Researcher: The target is an ArsR-family transcriptional regulator from Desulfobulbaceae. The site spans helices, loops and strands, mixing charged and polar side chains with small hydrophobic patches.

The target sequence: MRIYDLVMKDIADILKGLSEEVRLRLLLLLHRHGELCVCELIGALGLPQSTISRHLAYLKHSGWVTGSRRGAWMHYRLAPNPEPLRREILSALAGEAKNRAEVQQDEVNLALYLQNKTNQERCR

The starting nanobody: EVQLVESGGGLVQPGGSLRLSCAASGRTSSLLSMGWFRQAPGKGRELVASINIGNGATYYPDSVEGRFTISRDNAKRMVYLQMNSLRAEDTAVYYCAARGYDPSGNLIIYWGQGTQVTVSS

Computed backbone of the complex, before any changes:
């Protein structure tokens, strides 16, 4: 059942949001882990905060993610109730990317970051 | 506060199977994801499975893909790790972990105490 009536410009804008390796990696982490803060995404990708924040802003403007402030820090998740096209693209991307070295390394790095966090550490 | 208690570890022969359980109690409504880590002697902890509590999405590293399956039972507040086709390399202490918000809104990780899995002839 179609819920949205997308014009071709909307479809192009959806795909443009994904035309960057960093943004694909950010989306895959959010898909698998739910909500992540900027510091966890920095820890996973090993990129400067300004780079991560710029790409998250792009993903937000293109409708892929939403942000929320929790205390001093921004947290991001996949946008709720996405158009069917977005769901199908993300599913295909997740299946294709699961064994890619960059994706596996991001998961290893996130796990290392998280295991070095104690109950006393905060997302900073 | 969230408490995690693992069970189901033990000694098993290569090729065998084990099912680990993790009981979560306390403020479990704030959890975002749960998962299993393992730590072999002389090595760091590594993630072996995770599940997104909201959408059910899972992740497995290549070393366990196709052999390990994470699942959950929300009614019992349980998370399970089914481990099949076990190898000597899977010998480790296995830890349940949960990621969520504490009452102050900080994102933190809760850890269980671990359960030993030994794969040996």
């Amino acid at each position: 059942m179609r819920i949205y009536d997308l014009v071709m410009k909307d479809i192009a804008d959806i795909l443009k949001g994904l035309s960057e390796e960093v943004r694909l990696r950010l989306l895959l982490l959010l898909h698998r882990h739910g909500e992540l803060c900027v510091c966890e995404l920095i820890g996973a990708l090993g990129l400067p905060q300004s780079t991560i924040s710029r790409h998250l802003a792009y993903l937000k403007h293109s409708g892929w993610v939403t942000g929320s402030r929790r205390g001093a820090w921004m947290h991001y998740r996949l946008a709720p109730n996405p158009e069917p096209l977005r769901r199908e693209i993300l599913s295909a991307l997740a299946g294709e990317a699961k064994n890619r070295a960059e994706v596996q390394q991001d998961e290893v790095n996130l796990a290392l970051y998280l295991q070095n966090k104690t109950n006393q550490e905060r997302c900073r | 506060e969230v408490q995690l208690v693992e069970s189901g570890g033990g000694l098993v022969q290569p090729g065998g199977s084990l099912r680990l359980s993790c009981a979560a109690s306390g403020r479990t409504s704030s959890l975002l994801s749960m998962g299993w880590f393992r730590q072999a002697p002389g090595k760091g902890r590594e993630l072996v499975a995770s599940i997104n509590i909201g959408n059910g999405a899972t992740y497995y590293p290549d070393s366990v893909e196709g052999r390990f399956t994470i699942s959950r039972d929300n009614a019992k507040r349980m998370v399970y790790l089914q481990m099949n086709s076990l190898r000597a390399e899977d010998t480790a202490v296995y830890y349940c972990a949960a990621r969520g918000y504490d009452p102050s809104g900080n994102l933190i990780i809760y850890w269980g105490q671990g359960t030993q899995v030994t794969v040996s002839s």

Modeller: All structures and binding effects here come from computation, not measurement. Each round alters the parent, the best nanobody so far.

Researcher: What's the verdict on aspartate in place of Ala57, in CDR2, numbering sequentially along each chain?

Modeller: Unfavorable: weaker predicted binding. Ala57 rests against the target's His31, where a carboxylate may be costly to bury. The variant has no reliable pose to confirm that, and alanine stays.

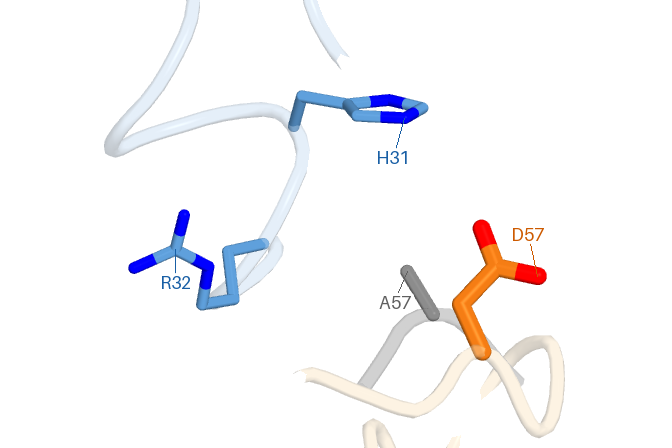
Aspartate in place of Ala57 near target His31 and Arg32, with the old side chain gray, the new orange and target residues blue. The close-ups each come from a single predicted structure, whose polar contacts are dashed; only those that persist from model to model count as bonds in the text.

Researcher: Where does aspartate in place of Asn55, with proline in place of Tyr101, stand?

Modeller: Behind the parent, as modelled. Asn55 in CDR2 hydrogen-bonds to the target's His31 backbone, while Tyr101 in CDR3 hydrogen-bonds to target Glu35 and Arg70. Neither replacement side chain can donate such bonds, but the new pose is uncertain and the blame can't be divided.

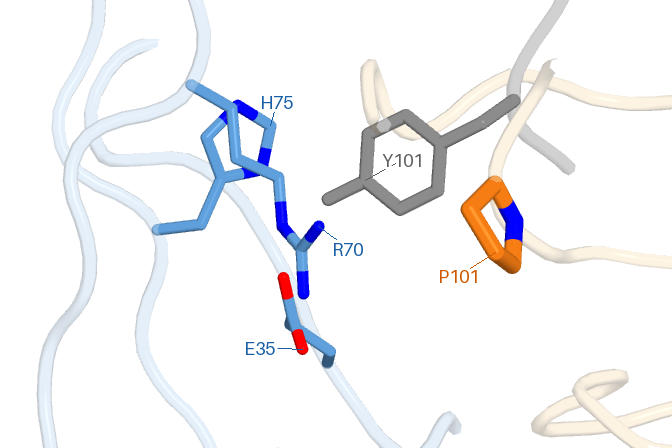
Proline in place of Tyr101, near target Glu35, Arg70 and His75.

Researcher: Would binding be better or worse with tyrosine in place of Asn52?

Modeller: Worse, by prediction. This CDR2 asparagine also hydrogen-bonds to the target's His31 backbone. A bulky ring probably can't reproduce that short link, though no dependable pose emerges.

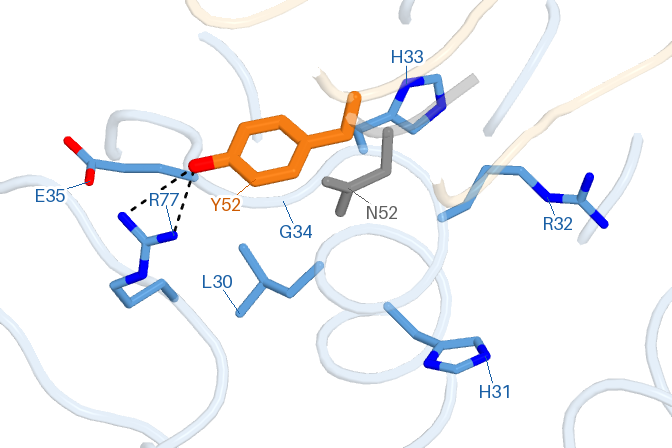
Tyrosine in place of Asn52, near target His31, Arg32 and His33.

Researcher: Is valine in place of Ala57, with lysine in place of Tyr59, good or bad news?

Modeller: Bad news for predicted binding. Tyr59 in CDR2 lies against target Arg32, Gln104 and Glu107, hydrogen-bonding to Gln104. Lysine may forfeit that fit, or valine may crowd target His31; the variant can't be placed with confidence.

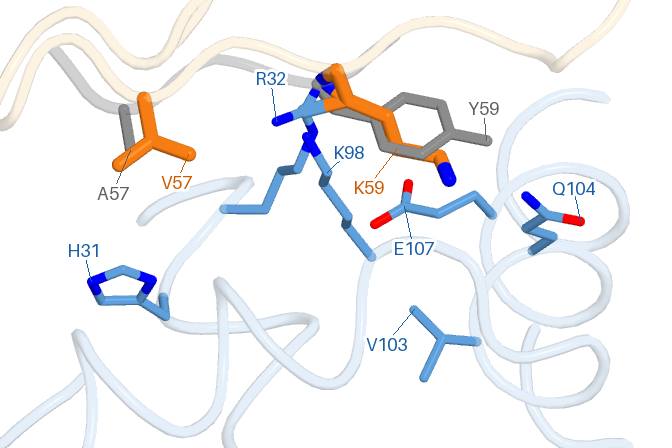
Valine in place of Ala57 and lysine in place of Tyr59, near target His31, Arg32, Gln104 and Glu107.

Researcher: What's the verdict on histidine in place of Tyr59, alone?

Modeller: Unfavorable: weaker computed binding. The pose is unresolved, but the shorter ring may not reach the target's Gln104 as tyrosine's hydroxyl does. The starting design remains the parent.

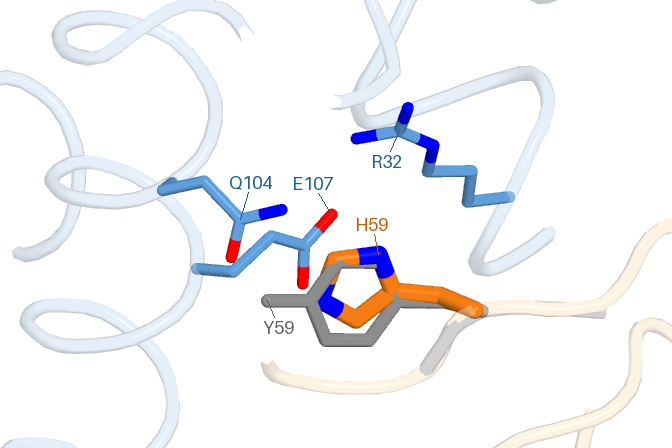
Histidine in place of Tyr59, near target Arg32, Gln104 and Glu107.

Researcher: Where does tyrosine in place of Thr58 stand?

Modeller: Far ahead of the parent in predicted binding, so it carries forward. Both residues only graze the target's Arg32, so contacts don't explain the gain. The ring might help shape CDR2.

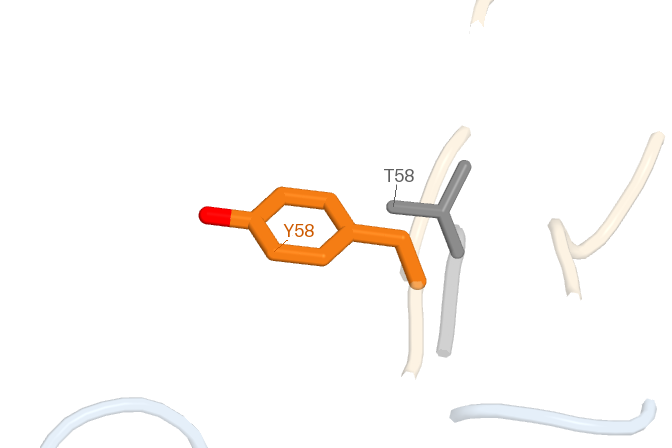
Tyrosine in place of Thr58, with no target residue close enough to draw.

Researcher: Better or worse with leucine in place of Ile109, in CDR3?

Modeller: Better, by prediction, and leucine is kept. In this parent, isoleucine only brushes target Leu114 and Asn119, whereas leucine settles against Leu114. Moving the branch farther from the backbone seems to improve the hydrophobic fit.

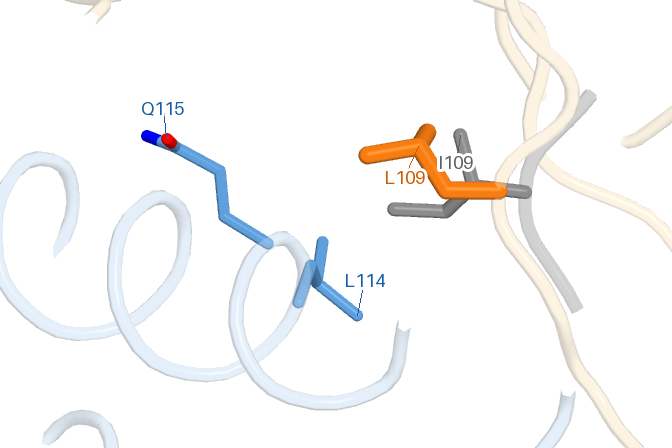
Leucine in place of Ile109, near target Leu114 and Gln115.

Researcher: Is tryptophan in place of Leu109 good or bad news?

Modeller: Very bad news for modelled binding, so leucine stays. Tryptophan still meets target Leu114, but contacts shift elsewhere: binder Leu47 leaves target Ala111 and binder Ala57 leaves target Arg32, while binder Leu107 gains target Glu35. The large ring may nudge the whole nanobody out of position.

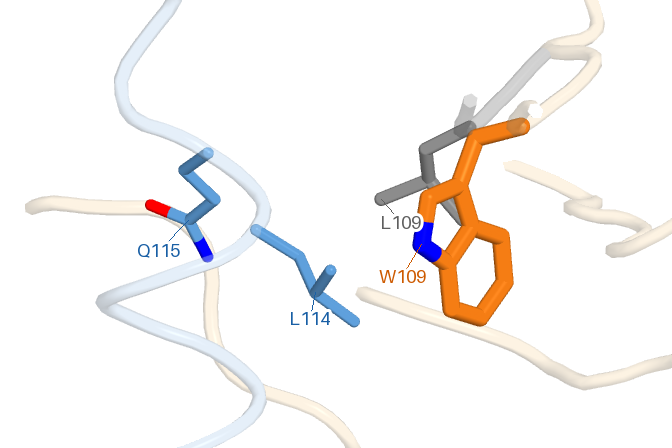
Tryptophan in place of Leu109, near target Leu114 and Gln115.

Researcher: What's the verdict on lysine in place of Tyr101, with isoleucine in place of Asn106?

Modeller: Favorable: stronger predicted binding, and both CDR3 substitutions are kept. Lysine trades tyrosine's hydrogen bonds to target Glu35, Arg70 and His75 for a salt bridge with Glu35, despite the like charge of target Arg77 nearby. Position 106 moves from target Arg122 to Arg124, and binder Leu107 now leans on target Glu35. Neither substitution can be credited alone.

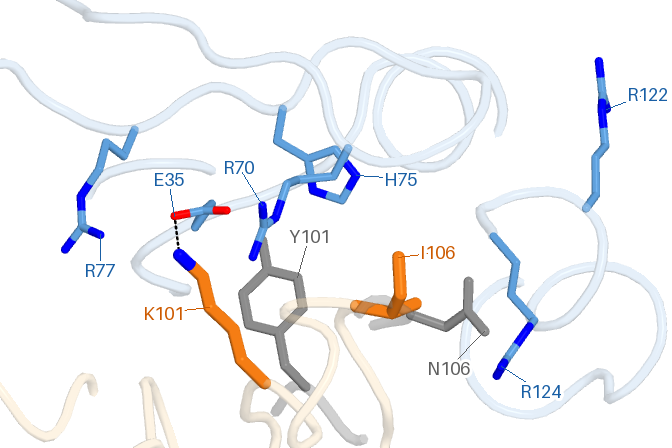
Lysine in place of Tyr101 and isoleucine in place of Asn106, near target Glu35, Arg77, Arg122 and Arg124.

Researcher: Where does phenylalanine in place of Asn55 stand?

Modeller: Far behind the new parent, as computed. Asn55 hydrogen-bonds to both backbone and side chain of the target's His31. Phenylalanine can do neither and yields no trustworthy pose, suggesting a need for a small hydrogen-bond donor.

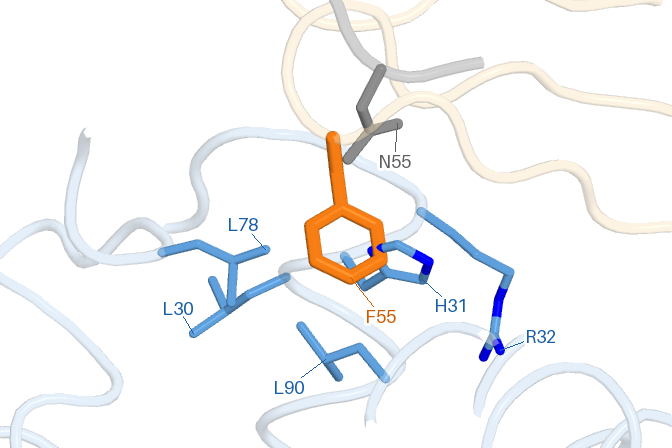
Phenylalanine in place of Asn55, laid onto the parent's pose near target Leu30, His31 and Arg32.

Researcher: Better or worse with glutamine in place of Tyr59 and isoleucine in place of Arg99?

Modeller: Much worse, by prediction. Arg99 in CDR3 forms a salt bridge with target Glu40 and hydrogen-bonds to the target's Glu35 backbone. Isoleucine offers neither, and glutamine removes the ring lying on target Gln104 and Glu107. Either loss could matter, and the pose is uncertain.

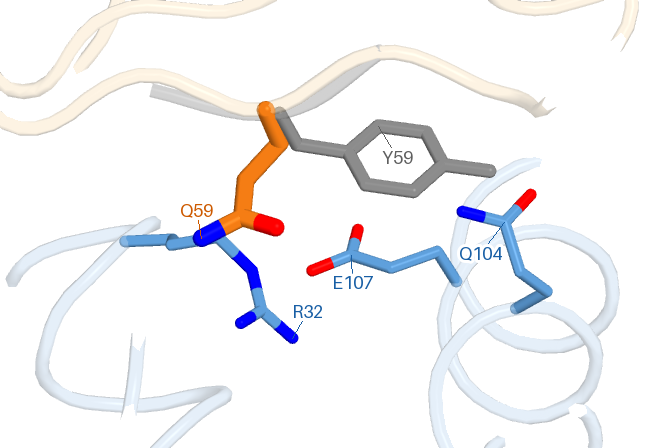
Glutamine in place of Tyr59, laid onto the parent's pose near target Arg32, Gln104 and Glu107.

Researcher: Is valine in place of Ile106 good or bad news?

Modeller: Neither: expected binding is similar. Both rest on the target's Arg124, so the extra carbon seems dispensable. The parent keeps isoleucine.

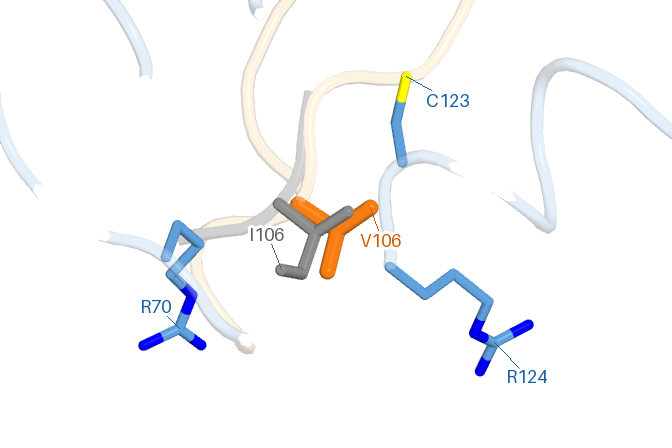
Valine in place of Ile106, near target Arg70, Cys123 and Arg124.

Researcher: What's the verdict on phenylalanine in place of Tyr58?

Modeller: Indifferent: no real predicted change. Either ring only skims target Arg32, though binder Asp62 loses its packing against target Gln104. The hydroxyl appears unnecessary, but tyrosine stays.

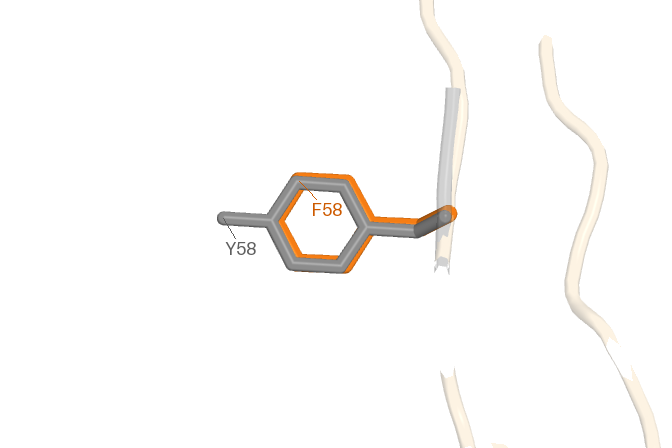
Phenylalanine in place of Tyr58, with no target residue close enough to draw.

Researcher: Where does glutamate in place of Ser50, in CDR2, stand?

Modeller: Far behind the parent in modelled binding. Serine makes only glancing contact with target His33, and the variant has no convincing pose, so contacts explain little. A longer, charged side chain may lack room.

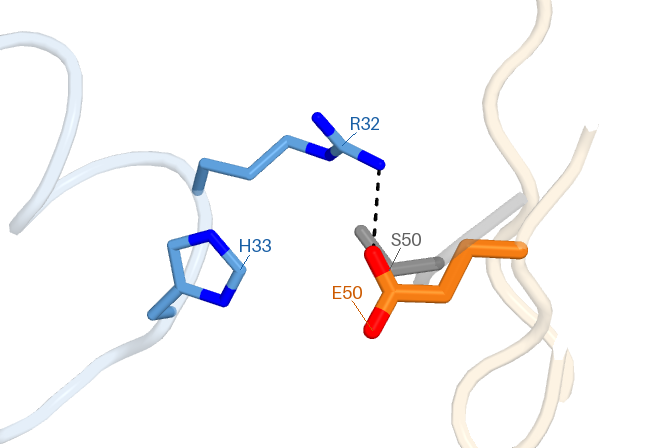
Glutamate in place of Ser50, near target Arg32 and His33.

Researcher: Better or worse with tryptophan in place of Leu109, now that the parent carries Lys101 and Ile106?

Modeller: Much worse again, by prediction, this time without a reliable pose. The spot beside target Leu114 apparently still suits leucine's size better than a double ring.

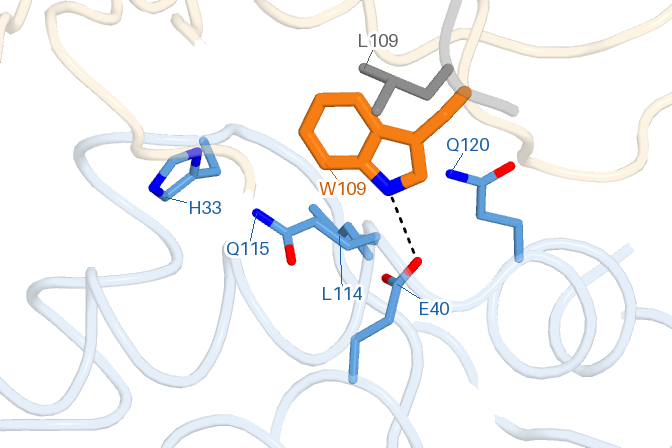
Tryptophan in place of Leu109, near target His33, Glu40, Leu114 and Gln115.

Researcher: Is glutamate in place of Tyr58, with tyrosine in place of Leu107, good or bad news?

Modeller: Very bad news for computed binding. Leu107 in CDR3 nestles against target Glu35, Leu36 and His75, where tyrosine may be too large. Losing the ring at binder position 58 could also be responsible, and no clear pose settles it.

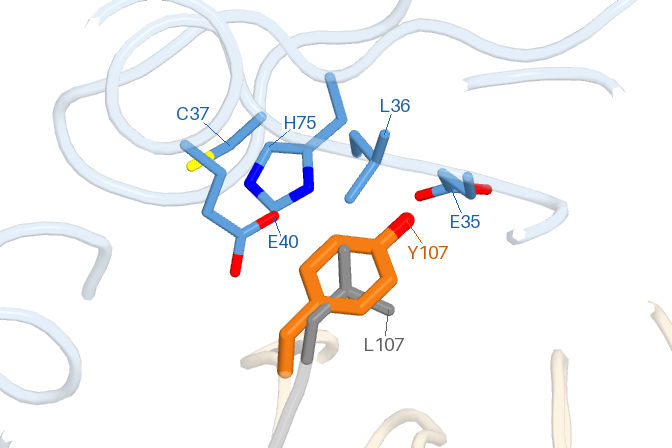
Tyrosine in place of Leu107, laid onto the parent's pose near target Glu35, Leu36 and His75.

Researcher: What's the verdict on aspartate in place of Ile106?

Modeller: Indifferent: predicted binding is about the same, so isoleucine stays. Aspartate exchanges packing against target Arg124 for a salt bridge with target Arg70, while binder Ser33 and Phe37 lose their packing against target His33 and Gln115, respectively. The gain and losses may cancel.

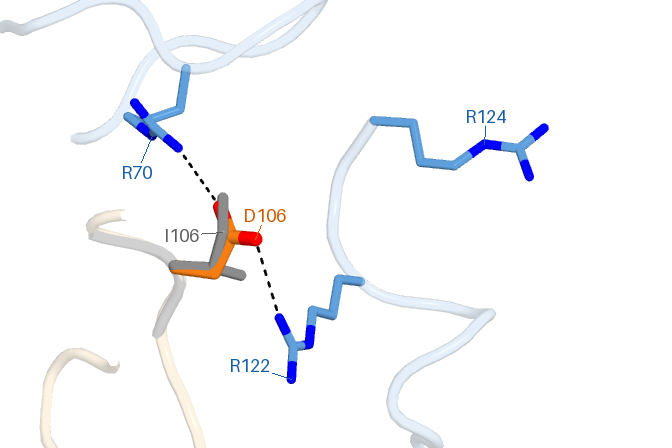
Aspartate in place of Ile106, near target Arg70, Arg122 and Arg124.

Researcher: Where does valine in place of Gly105 stand?

Modeller: Far behind the parent, as predicted. Glycine scarcely reaches target Arg70 and the variant's placement is uncertain, so contacts give no answer. CDR3 may need a backbone turn here that valine can't easily adopt.

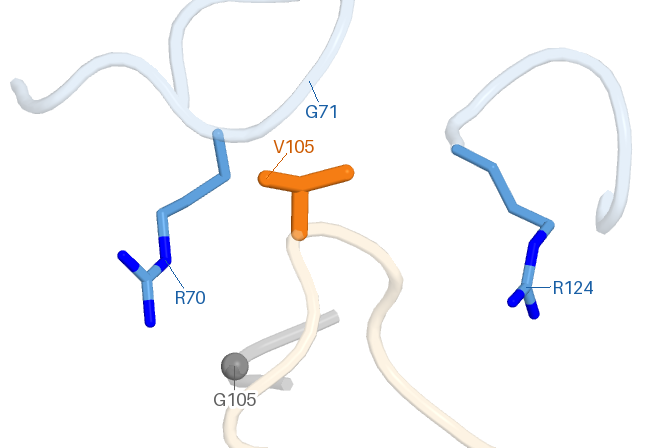
Valine in place of Gly105, laid onto the parent's pose near target Arg70, Gly71 and Arg124.

Researcher: Which design is best overall?

Modeller: The one carrying Tyr58, Lys101, Ile106 and Leu109. It is predicted to bind far better than the start, with a confidently modelled interface.

Its sequence: EVQLVESGGGLVQPGGSLRLSCAASGRTSSLLSMGWFRQAPGKGRELVASINIGNGAYYYPDSVEGRFTISRDNAKRMVYLQMNSLRAEDTAVYYCAARGKDPSGILILYWGQGTQVTVSS

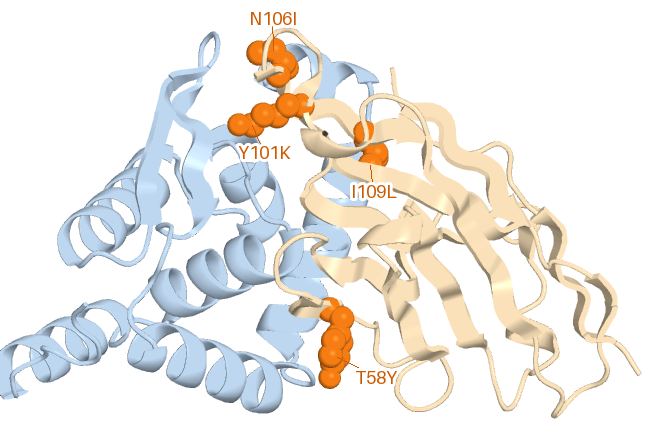
The final complex, target pale blue and binder pale orange, with side chains that differ from the start as orange spheres.

Researcher: What does this target want from a binder?

Modeller: In CDR2, the predictions favor compact hydrogen-bond donors, Asn52 and Asn55, and a small Ala57 around target His31, with Tyr59 reaching target Gln104. They also favor an aromatic ring at binder position 58, despite its minimal contact.

In CDR3, the favored design pairs Arg99 and Lys101 with target Glu40 and Glu35, and sets Leu107 against target Leu36, though none of these binder positions is tested alone. Leu109 suits target Leu114, while binder position 106 accepts isoleucine, valine or aspartate. Framework residues Phe37, Leu47 and Trp111 cover target Ala111 and Gln115, but remain untested.

The predictions argue against acidic side chains at binder positions 50 and 57, large rings at 52, 55 and 109, and valine in place of Gly105.